Target, the dual-action ribosomal maturation protein DarP from Pseudomonadota: MARRSRMKIRRAPEPNEGHGGESSPDLGPSKSELKRQSLALQKLGVAVSELPPSRRKAIDMPEDLREAIEAYARITAHGARKRQMQYLGKLIRGIDPTPLKEAVEAFAAGRAVESARLHEVERWRDRLIHEDDALTEWLDSYPGSDVQHLRSLIRQARKDHAGQDPEQRQPKSFRDLFAFLRSILEASR

Starting design, a 64-residue minibinder: MSKEIKQEIYILILAIADNGGNKEKGERFIKKLVKVLKENGLYDEESKIIIKALKKYVEKAAKQ

The two are predicted to dock like this:
């Protein structure tokens, strides 16, 4: 039992047309589909547990599910994590999962956009270090920039790049230029 | 993943973020992003979550 999986015939998210015998409209999803749905709910519970605490607290969910998710976040033993993951799936099956899905999706999109924003800053820094015309393009895009300060940062970063040991930590000048560019890009949004 | 492909993916994500209020543009950029991910074997479960979230962002932004 199967108890919940054994009830798969009584759950009919989509009718199975053409099946006689039990021409009841409860012709539900296949056994394989029920397994996929259960795993998806378990993965959803895990994904919620991996959200920052403030994001988890904002989700509308029953208190028993909230406690189970917080407990999962504290479990380190593989067998206990697997059992708790299955329990999360069971609890989520009994509710509307939409608020959980929306929170996970919103966080994933925010992370993806933030990663792309950081890449944009890195690309500008690299172009300013390596390309002579990059400063002109930057100033065309961000004309309010402190040009004198930016030129000084570029000069130091180019100097440190020329002497850089590839195995060494990134120079402070690279981080300073990055921070300057990031500040202006963030302000322009 | 190559530097060129990574850059193309990030540019498309920014285009979606900056143009999500124009539903037609946002959907076009999402379709292109999905194509790039599929062509490079990167359309996995994590990517699908991000794509679904970006589609929802575009729909919400278009409604204002």
């Amino acid at each position: 039992m199967a108890r919940r999986s054994r009830m798969k015939i009584r759950r009919a998210p989509e009718p199975n047309e053409g099946h006689g015998g039990e021409s009841s409209p409860d012709l539900g999803p296949s056994k394989s589909e029920l397994k996929r749905q259960s795993l998806a709910l378990q993965k959803l519970g895990v994904a919620v547990s991996e959200l920052p605490p403030s994001r988890r607290k904002a989700i509308d969910m029953p208190e028993d599910l909230r406690e189970a998710i917080e407990a999962y976040a504290r479990i380190t033993a593989h067998g206990a994590r697997k059992r708790q993951m299955q329990y999360l799936g069971k609890l989520i099956r009994g509710i509307d999962p939409t608020p959980l899905k929306e929170a996970v999706e919103a966080f994933a999109a925010g992370r993806a956009v933030e990663s792309a924003r950081l890449h944009e800053v890195e690309r500008w820094r690299d172009r300013l270090i390596h390309e002579d015309d990059a400063l002109t393009e930057w100033l065309d895009s961000y004309p309010g920039s402190d040009v004198q300060h930016l030129r000084s940062l570029i000069r130091q970063a180019r100097k440190d790049h020329a002497g850089q040991d590839p195995e060494q930590r990134q120079p402070k000048s690279f981080r300073d230029l990055f921070a300057f560019l990031r500040s202006i890009l963030e302000a322009s949004r | 993943m190559s530097k060129e492909i990574k850059q193309e993916i990030y540019i498309l994500i920014l285009a979606i973020a900056d143009n999500g209020g124009n539903k037609e543009k946002g959907e076009r950029f999402i379709k292109k992003l999905v194509k790039v991910l599929k062509e490079n074997g990167l359309y996995d479960e994590e990517s699908k979550i991000i794509i679904k979230a970006l589609k929802k962002y575009v729909e919400k932004a278009a409604k204002q």

The site is a helical stretch of DarP where small nonpolar residues lie between charged ones. The binder's first helix rests against target residues from Ala112 to Arg123, while its third meets Glu105, Ala108 and Ala112. All structures and effects on binding described here come from computational prediction, not from laboratory measurement. Each round makes one change to the parent, the best design so far.

Round 1: what does Lys52Arg do in the binder's third helix?

Prediction: The variant scores above the starting design and becomes the parent. Lysine lies against target Glu105 and forms a salt bridge with it; arginine keeps the bridge but not the packing. Its broad charged group may pair more favorably with the carboxylate in this setting, though the contacts alone don't explain the gain.

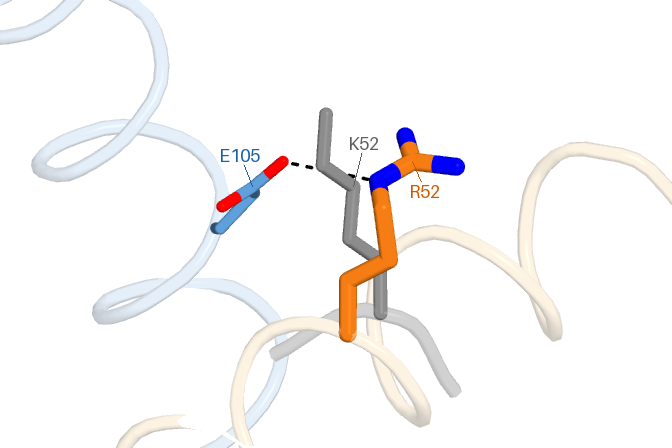
Lys52Arg beside target Glu105, with the old side chain gray, the new one orange and the target blue. In every panel, a dashed line is a polar contact in that particular model; a bond that most other predictions lack is treated as absent in the text.

Round 2: does the same swap matter in the second helix, as Lys31Arg?

Prediction: Predicted affinity holds steady, and the parent stays. Neither side chain makes lasting contact with DarP, and the positive charge is preserved.

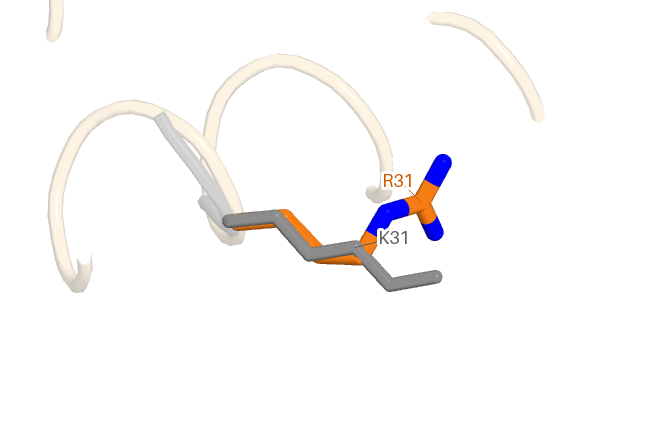
Lys31Arg, with no target residue near enough to draw.

Round 3: how does Tyr10Leu fare in the first helix?

Prediction: Predicted affinity falls sharply, so Tyr10 stays. Tyrosine lies across target Ser115, Ala116 and His119, whereas leucine misses Ser115. A shorter, purely nonpolar side chain may be a poor match for this partly polar patch.

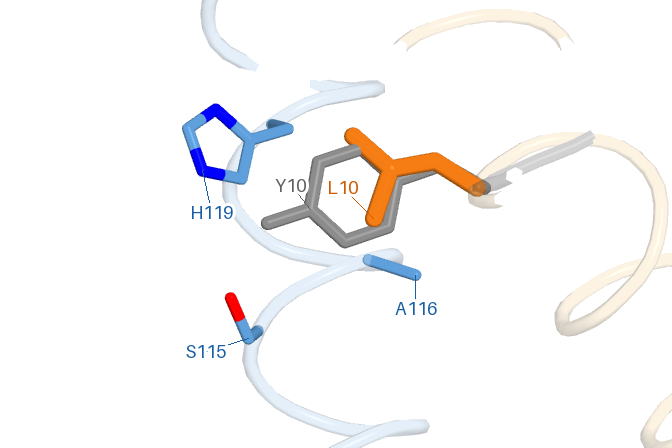
Tyr10Leu with target Ser115, Ala116 and His119.

Round 4: what happens one turn along, with Leu14Arg?

Prediction: This design scores far below the parent and is dropped. Leucine nestles against target Ala116, Arg117 and Glu120. Arginine adds a salt bridge to Glu120 but loses Ala116, suggesting that the charge pair cannot make up for the lost nonpolar contact.

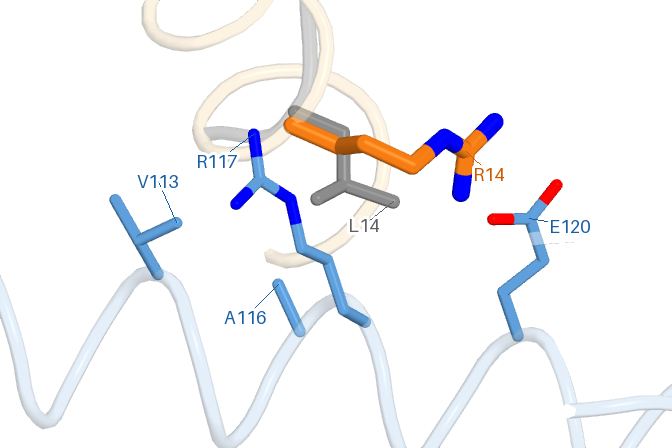
Leu14Arg with target Val113, Ala116, Arg117 and Glu120.

Round 5: what comes of Tyr57Met in the third helix?

Prediction: Predicted affinity increases, and Met57 is carried forward. Tyrosine has no stable contact with DarP, while methionine just grazes target Ala109 and Val113. A flexible, nonpolar chain may settle beside these small hydrophobic residues more easily than a rigid ring.

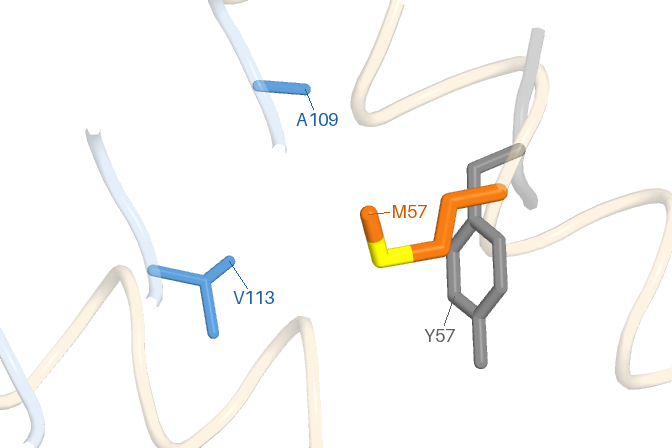
Tyr57Met with target Ala109 and Val113.

Round 6: what if Ala53Gly removes a methyl group from the third helix?

Prediction: The change is expected to enhance affinity, and it joins the parent. Alanine presses on target Glu105; glycine only brushes Glu105 and Ala109. Its binder neighbors gain packing, however: Arg52 against target Glu105, and Leu54 and Met57 against target Ala109. Glycine usually costs a helix some stability, but here it probably lets the surfaces sit closer.

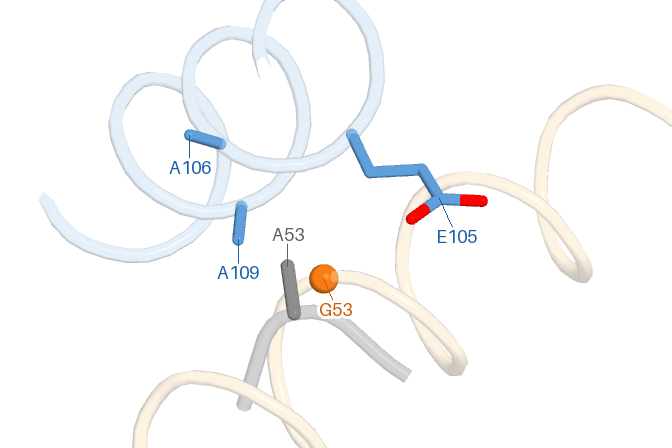
Ala53Gly with target Glu105, Ala106 and Ala109.

Round 7: how does the neighboring position respond to Leu54Gln?

Prediction: Predicted affinity decreases steeply, and Leu54 is kept. Leucine covers target Ala109, but the glutamine variant cannot be placed reliably, so its contacts are unknown. A plausible cause is that a polar amide finds no hydrogen-bond partner in an alanine methyl group.

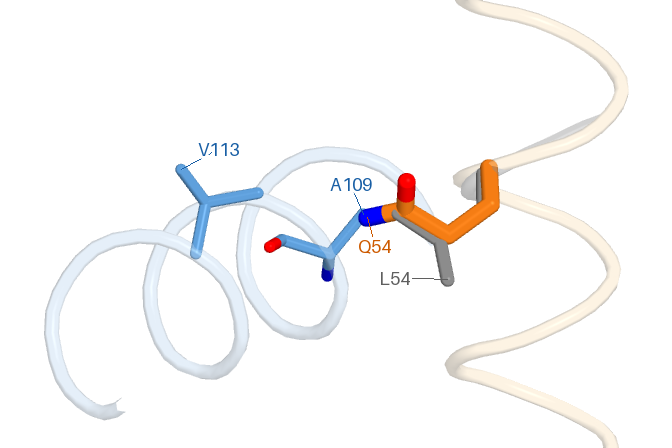
Leu54Gln laid onto the parent's pose, with target Ala109 and Val113.

Round 8: what does Leu14Arg do in the current parent?

Prediction: It scores about level with the parent, which keeps Leu14. Arginine again pairs with target Glu120, but now preserves all of leucine's packing and donates a hydrogen bond to the backbone of target Ala116. Binder Gln7 also picks up target His119. Since round 4, the parent has acquired Met57 and Gly53, which may seat the binder so that arginine fits. The same change can fare very differently in different backgrounds.

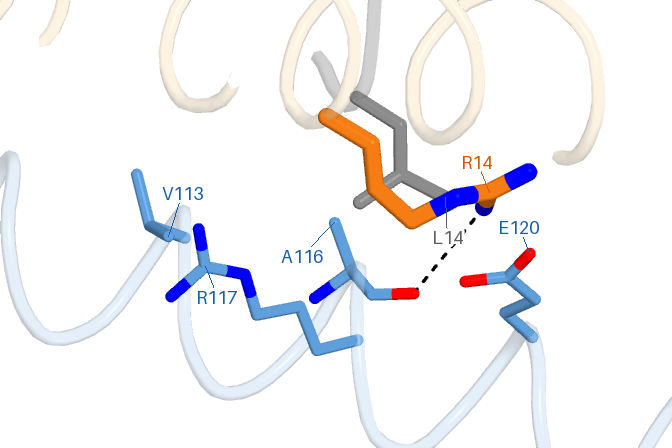
Leu14Arg in the current parent, with target Val113, Ala116, Arg117 and Glu120.

Round 9: what if Arg52Lys restores the original residue?

Prediction: Predicted affinity is essentially unchanged, and Arg52 remains. Lysine still rests on target Glu105, though without the salt bridge. Arginine's earlier advantage seems to depend on its surroundings, and its bridge looks dispensable here.

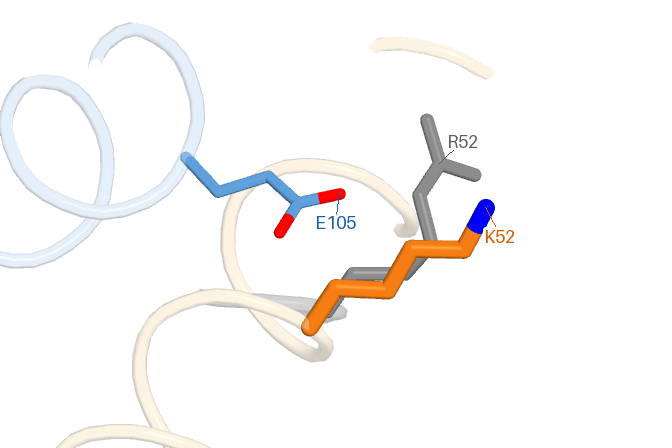
Arg52Lys with target Glu105.

Round 10: how does a large aromatic ring suit the third helix, with Ile49Trp?

Prediction: The two designs score about the same, so the parent stands. Isoleucine contacts target Glu105, and tryptophan extends to target Lys43, Ala47 and Val104 as well. The wider footprint brings no predicted benefit, for reasons the contacts don't reveal.

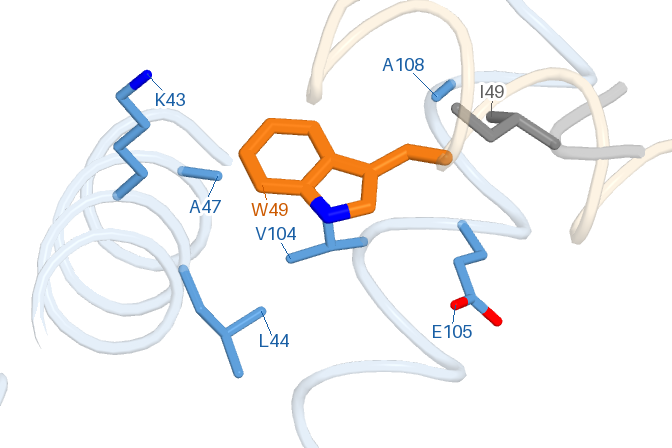
Ile49Trp with target Lys43, Leu44, Ala47, Val104, Glu105 and Ala108.

Round 11: what follows when Asp18Glu lengthens an acidic side chain in the first helix?

Prediction: Little effect on affinity is expected, and Asp18 stays. Aspartate forms a salt bridge with target Arg117, while glutamate finds no consistent partner. The bridge may contribute little, as is common when water competes for the charges.

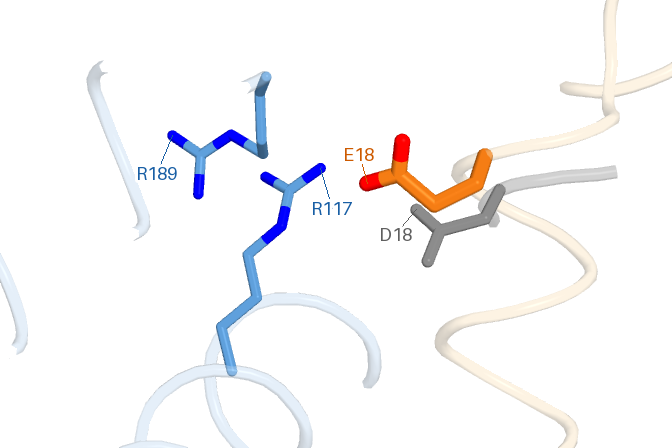
Asp18Glu with target Arg117 and Arg189.

Round 12: what is the effect of Ile13Gln in the first helix?

Prediction: The change is expected to reduce affinity greatly and is discarded. Isoleucine sits on a nonpolar patch formed by target Ala112, Val113 and Ala116. With glutamine, the binder's placement is too uncertain to read contacts from. Burying an amide there would probably strip away its water without replacing the hydrogen bonds.

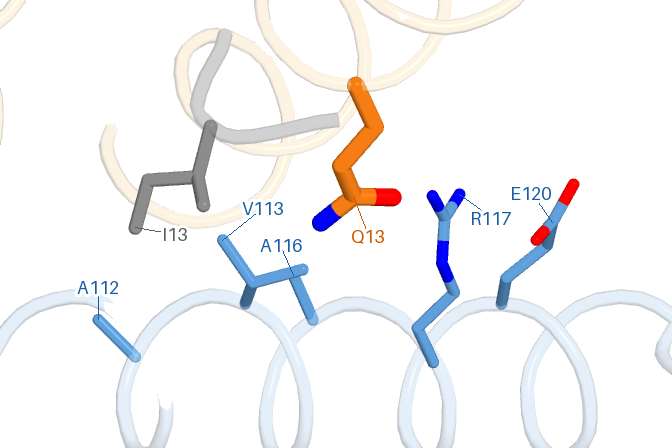
Ile13Gln laid onto the parent's pose, with target Ala112, Val113, Ala116, Arg117 and Glu120.

Round 13: how does a smaller side chain compare, with Leu14Val?

Prediction: Predicted affinity hardly moves, and the parent is retained. Valine reaches target Ala116, Arg117 and Glu120 just as leucine does. This fits both arginine rounds: variants at this position hold their ground when the Ala116 contact survives.

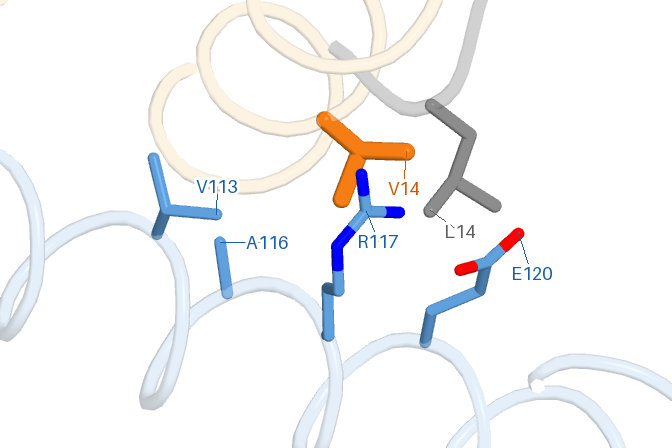
Leu14Val with target Val113, Ala116, Arg117 and Glu120.

Round 14: what about a ring on the nonpolar patch, through Ile13Phe?

Prediction: The variant roughly ties with the parent, leaving Ile13 in place. Phenylalanine keeps target Ala112 and Ala116 but loses Val113. Alongside the glutamine result, this suggests that hydrophobic character matters more here than exact shape.

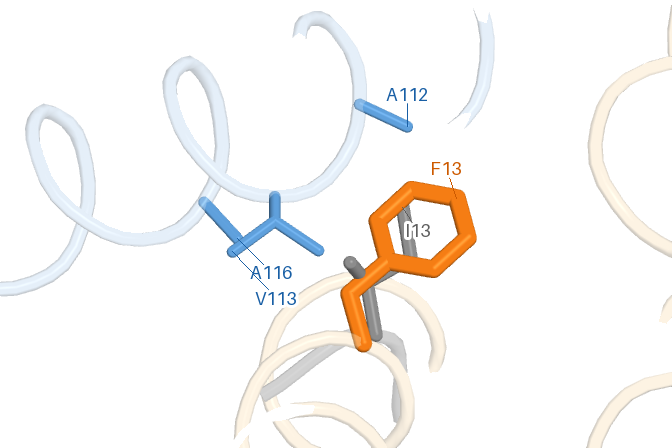
Ile13Phe with target Ala112, Val113 and Ala116.

Round 15: does Ile49Val make a difference?

Prediction: It scores on a par with the parent and is not adopted. Both side chains lean on target Glu105, so isoleucine's extra carbon appears to add little.

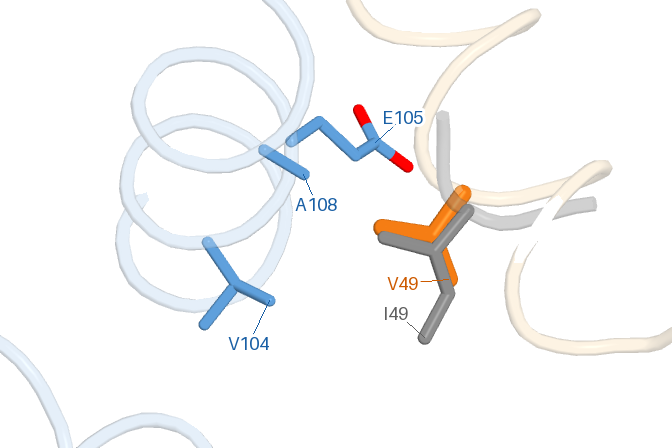
Ile49Val with target Val104, Glu105 and Ala108.

Round 16: what happens when Tyr10Gln replaces a ring with an amide?

Prediction: Predicted affinity stays about where it is, and Tyr10 is retained. Like leucine in round 3, glutamine keeps target Ala116 and His119 and loses Ser115, so that loss alone is unlikely to explain leucine's result. Glutamine also forms a hydrogen bond with target Arg123, which may compensate for the missing ring. The parents differ, however, so the comparison is imperfect.

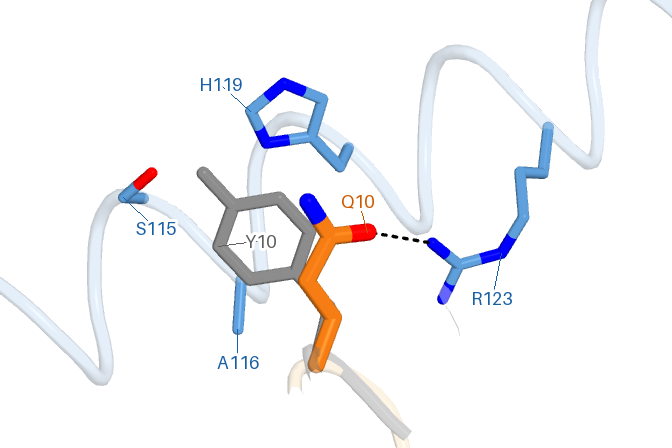
Tyr10Gln with target Ser115, Ala116, His119 and Arg123.

Round 17: what does moving a side chain's branch point do, with Ile49Leu?

Prediction: No appreciable shift in affinity is expected, and Ile49 stays. Leucine touches target Val104 and Ala108 in addition to Glu105. As with tryptophan, more contact from this position does not yield a better design.

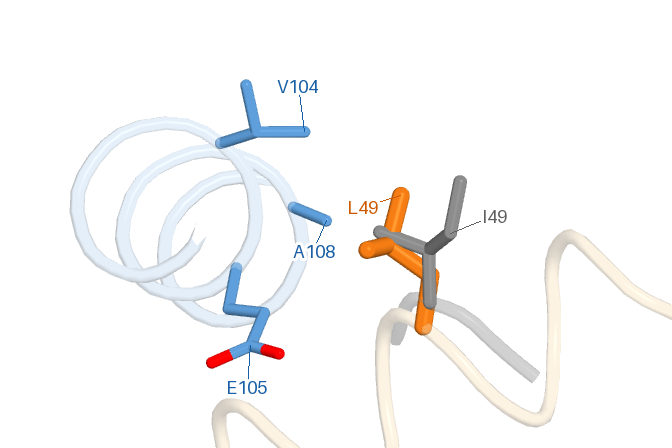
Ile49Leu with target Val104, Glu105 and Ala108.

The best design overall emerges from round 6, carries Lys52Arg, Ala53Gly and Tyr57Met, and scores far above the start, with a confidently predicted interface: MSKEIKQEIYILILAIADNGGNKEKGERFIKKLVKVLKENGLYDEESKIIIRGLKKMVEKAAKQ

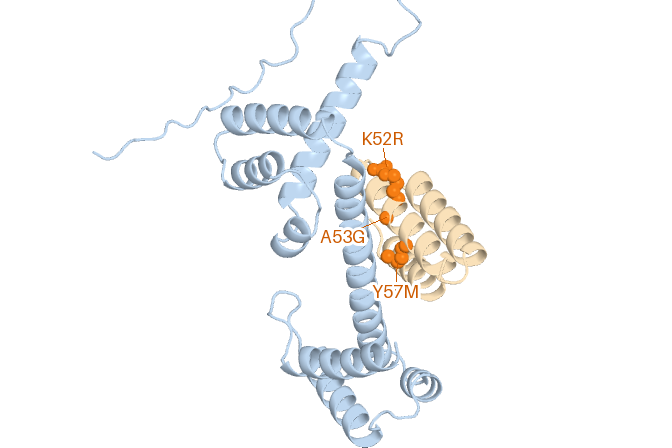
The final complex, with the target pale blue, the binder pale orange and the side chains that differ from the start as orange spheres.

Against DarP, the predictions favor close, nonpolar coverage of target Ala108, Ala109, Ala112, Val113 and Ala116. In the binder's first helix, that means a hydrophobic residue at position 13, isoleucine or phenylalanine, and a side chain at 14 that stays against target Ala116, as leucine and valine do. Position 10 does well with tyrosine or glutamine, both of which have polar tips. In the third helix, the favored set is glycine at 53, leucine at 54 and methionine at 57, gathered around target Ala109. Binder Ala17 and Ile50 also cover the nonpolar strip, although neither is varied here.

The edges look more forgiving. Binder position 49 accepts hydrophobic residues of quite different sizes, and the salt bridges from Asp18 and Arg52 can each be lost from the best design at little predicted cost. Binder Lys56 pairs with target Glu102 and Glu105, but its importance is untested. What the predictions disfavor is polar glutamine at 13 or 54, leucine at 10, and arginine at 14 where it gives up contact with target Ala116.